Mutating a minibinder against protein-L-isoaspartate O-methyltransferase

The target is protein-L-isoaspartate O-methyltransferase from a Candidatus Moranbacteria bacterium.

Target sequence: MMPLVEMLKQNNYLRSEELIVAFDSVSRAEFLPQEFESEADADIPLPIGHGQMEPQPSLVAVMLELLEIKEGQRVLVVGSGSGWVTGLIAYAVGHQGRVVAFERIEELHILGQQNLEKFDFIKSGRAECFLGEGQDGFQDDVPFDRILVLASVETVPVSFRQRLVLSGKMVMPIRNHLCYFEKRSDDDLYKEEFPGFFFVPLILRSF

Starting binder sequence: GEEEIVPQPVKKLPKKEVKEGREYLKKNYPKIYEELKKALKAGDEEKAAELDADLIEEVVEDNGNNYALAWKLVAAFFQDQ

Predicted structure:
Amino acid sequence: MMPLVEMLKQNNYLRSEELIVAFDSVSRAEFLPQEFESEADADIPLPIGHGQMEPQPSLVAVMLELLEIKEGQRVLVVGSGSGWVTGLIAYAVGHQGRVVAFERIEELHILGQQNLEKFDFIKSGRAECFLGEGQDGFQDDVPFDRILVLASVETVPVSFRQRLVLSGKMVMPIRNHLCYFEKRSDDDLYKEEFPGFFFVPLILRSF
Amino acid sequence: GEEEIVPQPVKKLPKKEVKEGREYLKKNYPKIYEELKKALKAGDEEKAAELDADLIEEVVEDNGNNYALAWKLVAAFFQDQ
Repeated sequence: MMPLVEMLKQNNYLRSEELIVAFDSVSRAEFLPQEFESEADADIPLPIGHGQMEPQPSLVAVMLELLEIKEGQRVLVVGSGSGWVTGLIAYAVGHQGRVVAFERIEELHILGQQNLEKFDFIKSGRAECFLGEGQDGFQDDVPFDRILVLASVETVPVSFRQRLVLSGKMVMPIRNHLCYFEKRSDDDLYKEEFPGFFFVPLILRSF
Repeated sequence: GEEEIVPQPVKKLPKKEVKEGREYLKKNYPKIYEELKKALKAGDEEKAAELDADLIEEVVEDNGNNYALAWKLVAAFFQDQ
């Protein structure tokens, strides 16, 4: 089987140098339950417990490339789960950047922080993890350069739009569509749907 | 702990893999295949979500925890439906 990063590059899901190095450096296996570590290089969703999935790596790569994650950015992640995507972003934004991550499920919030502590992200302050849905409870009024929502929503939350910088970008699933947004002015939020992914119904049992 | 439908995003497959996946499902899991078709025709999302979970479990059990195969079959069934 081809290594995950090489497959992502070969299929043009992963293109930017910052993200290529991040995927190489922040191993998915560190964020999976032990029984799924051998599947870490498979381009599939994997269970992480508590009725939640670790997303398919090609989807993660596409979302992060759409966001144009760059060194020095301040990034919001909502629905951080195991912490893997948060870790990828924390690595990619570097020492001058920051990731603020929210997870609404307490057990996953704790797990995600523990996983991120395996790297120097929590101790250095590069990643900050909070229990919640990411629509309030912020520690300050500093806006975000990028917003990533990993849980499906019905509409763009007003709070996310308000906290995004001008020319900032958001990616989120809305209903059954992967959606990209760019804040072109306070009154103009550009929207585009990204093809290449679709949604299947699933009841997540204890896998 | 309440069961709920959690829509899962999956990558679109090449057309050849969609065809092969549907043929594999029809041949090896014909009861689930027909029940999925019936659920889609009826617009029964809850039943489809239950059948997807059942399919993943059966494929994994039958094929040495092959989650990649299970997800490929689910994707192949639902793509362009």

All structures and binding outcomes here come from computed models of the complex, and none is measured.

1. Is the P7Y/K11P mutant predicted to bind more tightly than the starting design? No, less tightly. Tyrosine at binder position 7 keeps the contact with target F199 and adds S152 and P201. Proline at 11, however, gives up lysine's salt bridge to target D43, its contact with Y13 and its backbone hydrogen bond to Q56. Proline has neither a charge nor a backbone NH, which may cost more than the tyrosine adds.

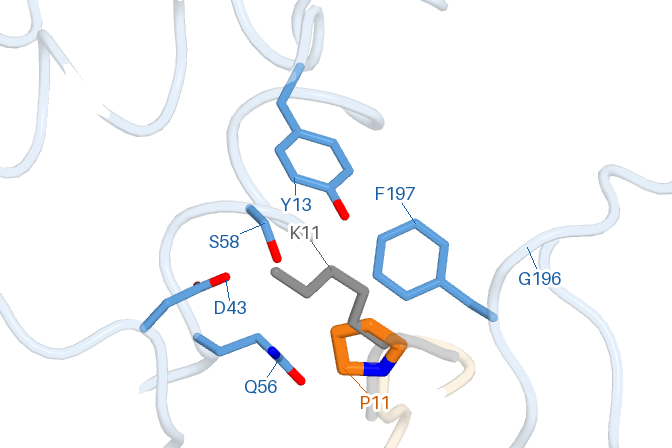
K11P beside target Y13, D43 and Q56, with the old side chain gray, the new one orange and target residues blue. These views use one predicted model apiece and draw its polar contacts as dashes; the text follows the consensus of the predictions, so the two can differ.

2. Does Q8A/A49N leave predicted affinity intact? No, it drops sharply. Alanine at 8 keeps the backbone hydrogen bond to target V200 but trades contact with L202 for P45. Asparagine at 49 loses the backbone bond to target I203 and no longer touches P201 or L202, perhaps because this helix position has little room. Binder K11 also loses its salt bridge.

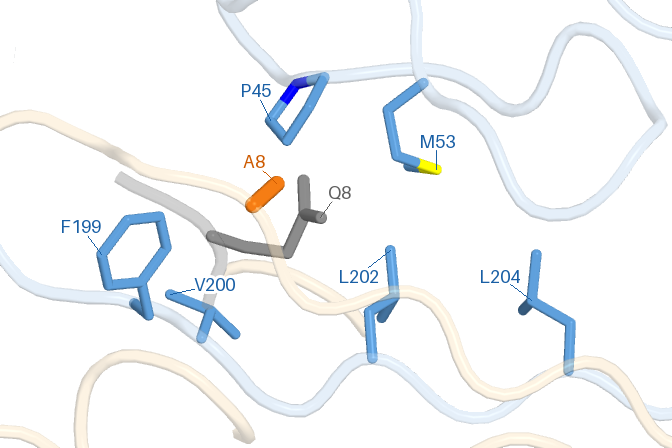
Q8A with target P45, M53, V200 and L202.

3. Does E4Q/D52E undermine the modelled binding of the working design, still the starting sequence? Yes, severely. Loop position 4 only grazes the target before and after, while the longer glutamate at 52 reaches target L202. That extra length may disturb the fit nearby, since binder A49 and W71 lose their hydrogen bonds to target I203 and P45, and binder K11 loses its bridge to target D43.

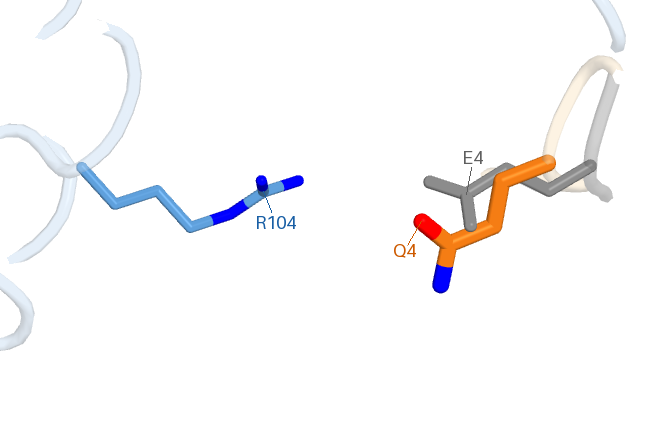
E4Q with target R104.

4. Going by the predictions, would I regret ordering V10W/K12R? Probably, as binding gets much worse. Tryptophan in the binder strand reaches target I44, P45 and Q56, and arginine at 12 exchanges target F198 for F197. Yet the K11 salt bridge and the hydrogen bonds from binder A49 and W71 disappear, suggesting that the added bulk comes at the expense of polar contacts.

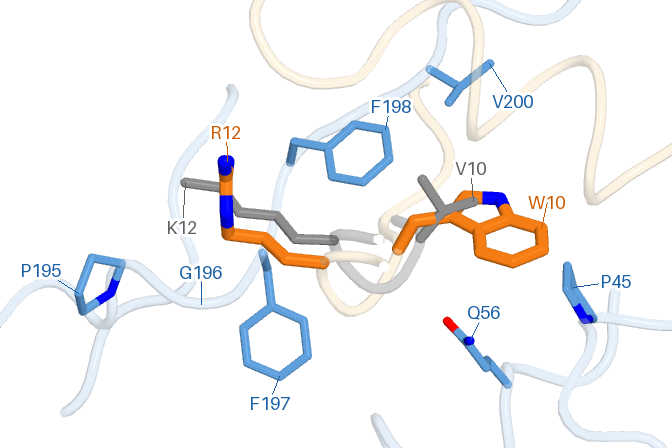
V10W/K12R among target P45, Q56, F197 and F198.

5. Does E3K/I5T compromise predicted binding? No, it roughly matches the working design, which stays unchanged. Binder E3 rests against target I203 and binder I5 against target P201, whereas their replacements only brush the surface. Tolerance of both a charge reversal and a smaller, more polar side chain suggests that these loop contacts contribute little.

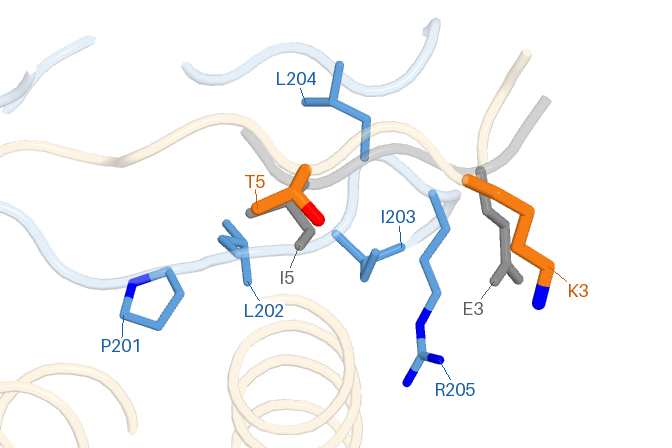
E3K/I5T near target P201, L202, I203 and L204.

6. Up, down or flat: where does V10Y/K11N send predicted binding? Down. Tyrosine at 10 picks up target P45 and Q56 but leaves V200. Asparagine at 11 keeps the backbone bond to target Q56 and adds a hydrogen bond to S58, but it loses Y13 and, being neutral, cannot form the D43 salt bridge. Either the missing charge or the larger ring could be responsible.

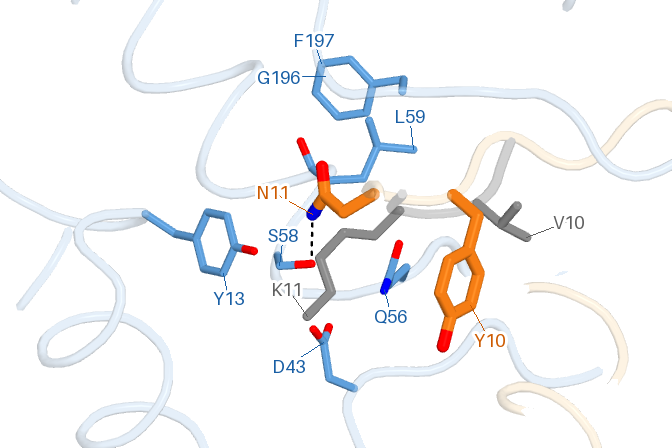
V10Y/K11N with target Y13, D43, Q56 and S58.

7. Is A49G/Y67M expected to bind more tightly than the working design? Yes, and both mutations are carried forward. Tyrosine at helix position 67 touches only target F36, while flexible methionine also lies against I44, L46 and P47, a plausible match for this nonpolar patch. Glycine at 49 sheds alanine's packing but preserves the backbone bond to target I203. The share due to each mutation is unknown.

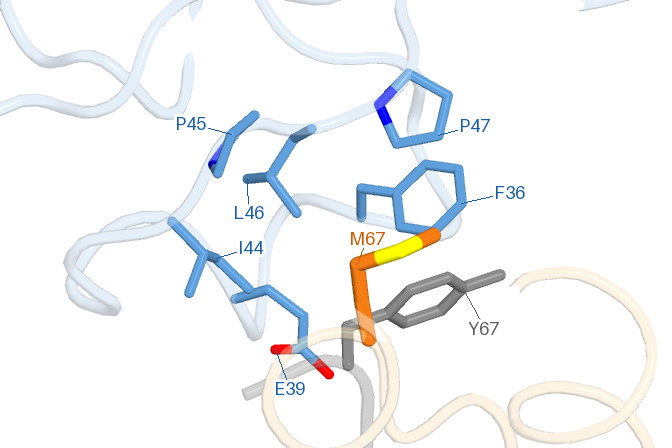
Y67M with target F36, I44, L46 and P47.

8. Does computed affinity survive P9F/W71M intact? No, it falls steeply. Phenylalanine at 9 extends beyond proline's partners, target L59 and F199, to residues including P173, H177 and L178. Methionine at 71 retains target I44 and P45 but loses M53, L202 and the hydrogen bond to the P45 backbone. Losing tryptophan's broad ring and NH donor is a likely cost, though replacing the proline may hurt too.

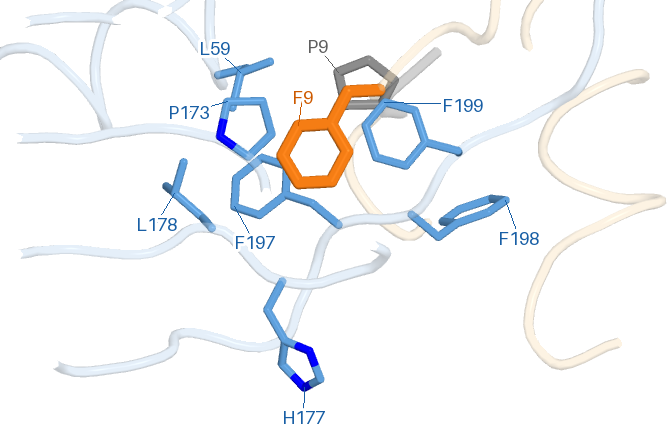
P9F among target L59, P173, H177, L178 and F199.

9. Does P7F/V60L undermine what the working design does well in the models? No, it improves predicted binding, and both mutations are kept. Phenylalanine at strand position 7 covers target P201 as well as F199. Leucine at helix position 60 reaches target F207, where valine has no consistent partner. Both plausibly bury more nonpolar surface. The similar reach of tyrosine in mutant 1 hints that K11P is the liability there.

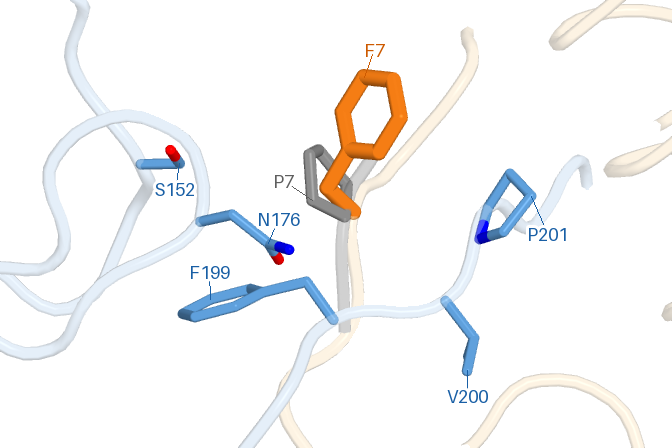
P7F with target N176, F199 and P201.

10. Is P9K/E50K an order I would regret? Probably, since predicted binding is far worse. Lysine at 9 keeps target L59 but exchanges F199 for P173 and F197, putting a charge in largely nonpolar surroundings. Position 50 touches target I203 with either charge. Binder K11 also loses its bridge to target D43, so there are several possible causes.

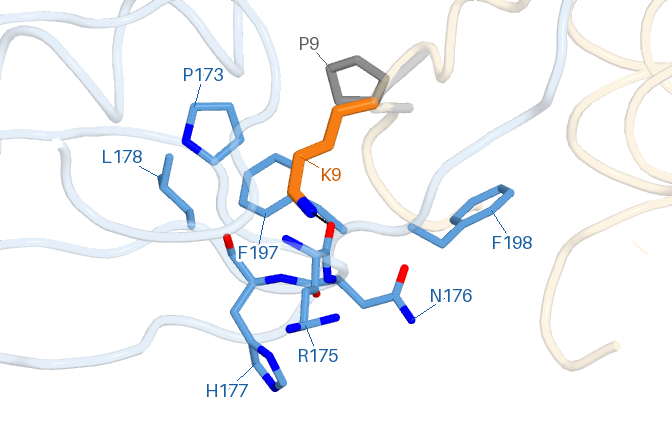
P9K near target P173, R175, L178 and F197.

11. Does G49D/A75L compromise modelled binding? Yes, badly. In the working design, G49 makes a backbone hydrogen bond to target I203, and A75 just skims target F198. The mutant cannot be placed reliably on the target, so its contacts are unknown. Aspartate may be too large or polar for the close approach at 49, as asparagine may be, but the leucine could also contribute.

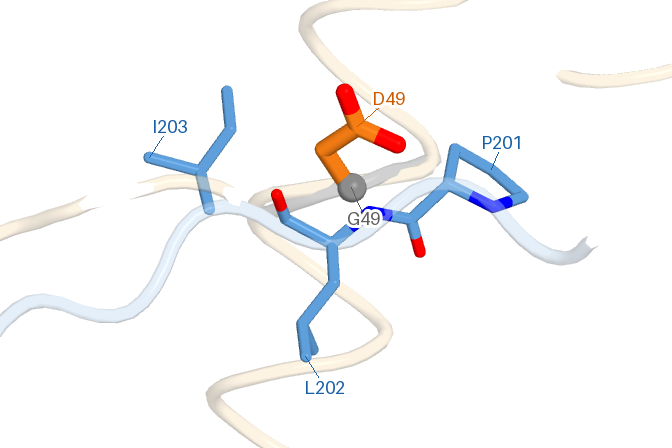
G49D laid onto the working design's pose, with target P201, L202 and I203.

12. Is predicted binding up, down or flat with E3A/K11R? Flat, so the working design stands. Alanine at 3 largely lets go of target I203. Arginine at 11 preserves the salt bridge to target D43, the backbone bond to Q56 and the contact with F197, while adding Y13 and a hydrogen bond to S58. Either long, positive side chain appears to serve here.

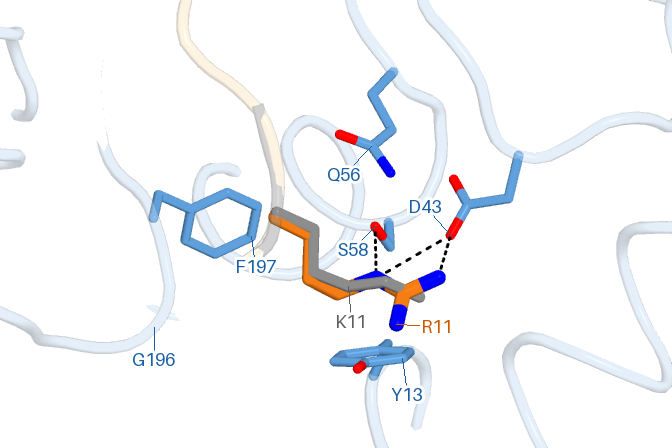
K11R with target Y13, D43, Q56 and S58.

13. Do the models have Q8D/V10F binding more tightly than the working design? No, far less tightly. Binder Q8 and V10 pair through their backbones with target V200 and F198, and the glutamine lies against target P45 and M53. The mutant yields no trustworthy pose to compare. A charge facing that nonpolar patch could be costly, as could a ring at 10, where the tryptophan and tyrosine mutants also fare poorly.

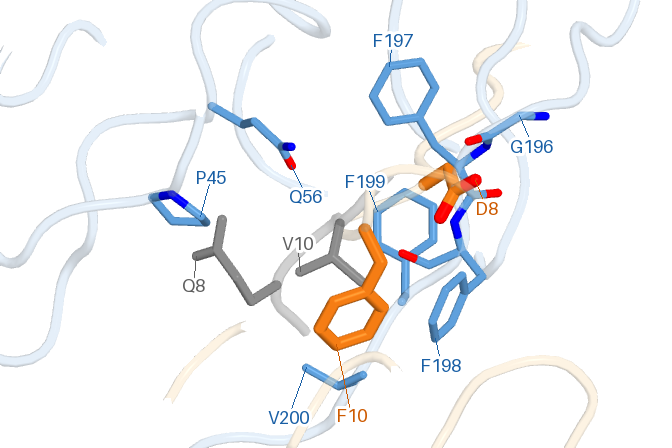
Q8D/V10F superimposed on the working design's pose, with target P45, F198 and V200.

14. Does F7P/K11P leave expected affinity intact? No, it drops a long way. Returning to proline at 7 gives up target P201, and proline at 11 again removes the salt bridge to target D43 and the backbone bond to Q56. K11P accompanies a loss with either tyrosine or proline at 7, which suggests that lysine's polar contacts matter.

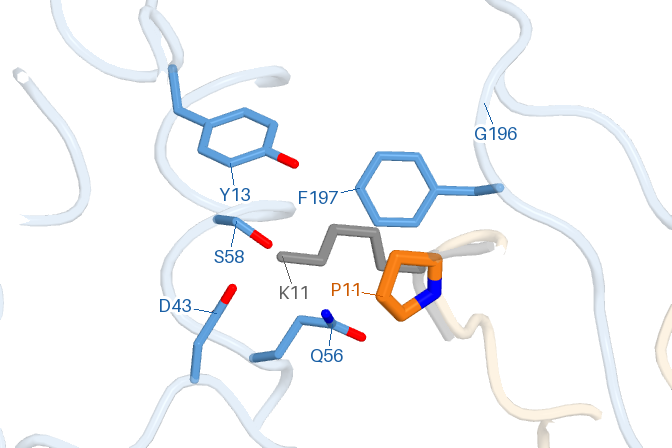
K11P with target D43, Q56 and F197.

15. Does E50A/Q79Y undermine the working design's predicted hold on the target? Yes, greatly. Alanine at 50 still touches target I203, while tyrosine at 79 makes only glancing contact with glutamine's partner, target F198. Elsewhere, binder E57 loses its hydrogen bond to target S206, and binder L60 parts from target F207. Those distant losses may matter, but the local changes do not readily explain so large a drop.

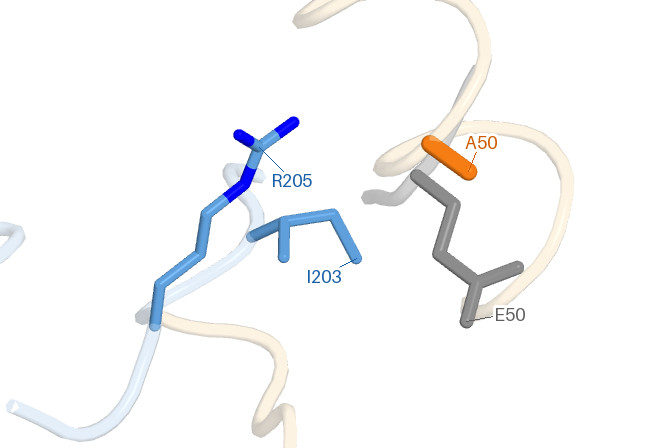
E50A with target I203 and R205.

16. Would the predictions make me regret ordering I5L/Q8V? No, computed binding improves, and this becomes the working design. Leucine at 5 touches target P201 and I203 just as isoleucine does. Valine at 8 keeps target P45, M53 and the backbone bond to V200, and adds L202. Nearby, binder V6, F7 and V10 gain contacts with target L202, N176 and V200, respectively. Valine is nonpolar and favors strands, so it may seat this segment better, though its effect is not isolated.

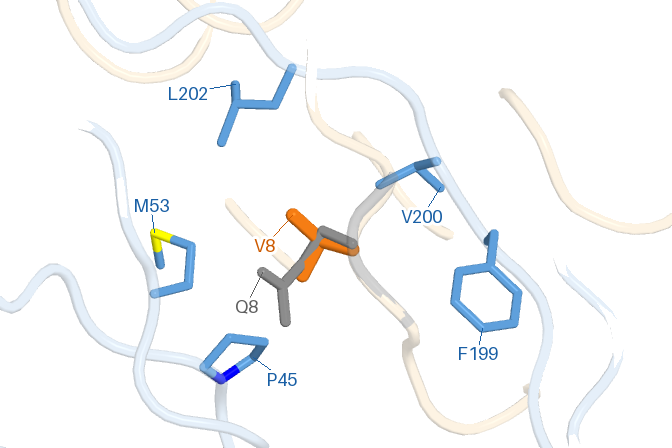
Q8V among target P45, M53, V200 and L202.

17. Does P9L/V18A compromise binding relative to the working design? Yes, the predicted loss is large. Leucine at 9 adds target F197 and F198 to proline's contacts, but binder E4 loses a salt bridge to target R104, and binder F7 and V10 lose their new contacts. Position 18 has no lasting target contact either way. Proline's rigidity may help shape the strand, or alanine may weaken the binder's own fold.

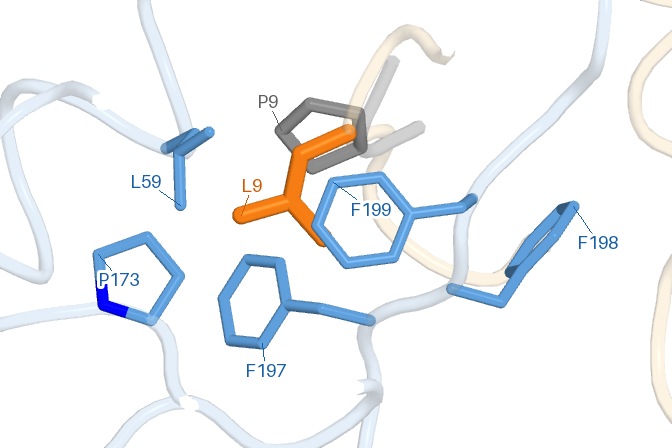
P9L with target L59, F197, F198 and F199.

18. Up, down or flat: how does P9W/E46W move predicted binding? Down. Tryptophan at 9 keeps target L59 and F199 and spreads over P173, N176, H177, L178 and F197. Tryptophan at 46 settles against target I203, which glutamate hardly reaches. However, binder E4 loses its salt bridge, and binder F7 and M67 lose target N176 and P47. A larger side chain at 9 again seems no substitute for proline, though it never changes alone.

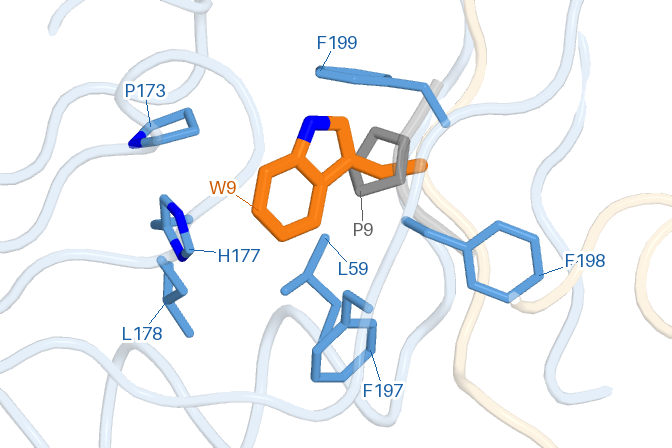
P9W among target L59, P173, H177, L178 and F199.

The best design overall carries I5L/P7F/Q8V/A49G/V60L/Y67M. It has a confidently modelled interface and is predicted to bind far better than the start.

Final binder sequence: GEEELVFVPVKKLPKKEVKEGREYLKKNYPKIYEELKKALKAGDEEKAGELDADLIEEVLEDNGNNMALAWKLVAAFFQDQ

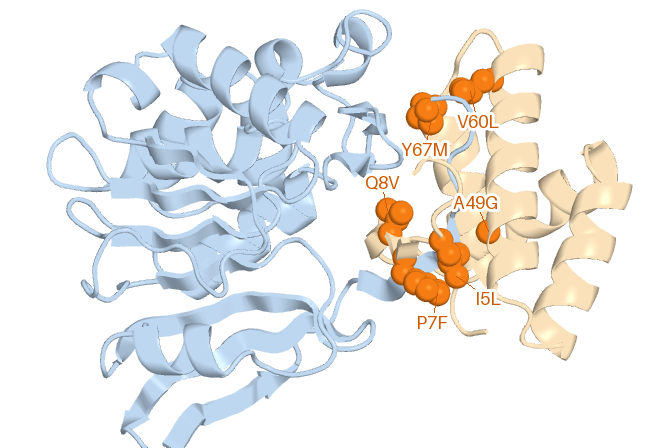
The whole final complex, with the target pale blue, the binder pale orange and side chains that differ from the start as orange spheres.

The predictions favor a binder strand and adjoining loop whose positions 6, 8, 10 and 12 make backbone hydrogen bonds to target L202, V200, F198 and G196. Along it, they favor phenylalanine at 7 over target F199 and P201, compact valines at 8 and 10, proline at 9, and lysine or arginine at 11 to pair with target D43. Loop positions 3 and 5 are more forgiving.

On the binder helices, they favor methionine at 67 and tryptophan at 71 against the nonpolar surface around target I44, leucine at 60 within reach of target F207, and a tiny residue at 49 that allows the backbone bond to target I203. Because the mutations come in pairs, each preference is an inference. With that caution, the models argue against rings at 10, aspartate at 8, larger polar residues at 49, neutral residues at 11, and replacing P9 or W71. Added contact area is a poor guide to predicted binding when existing hydrogen bonds and salt bridges are lost.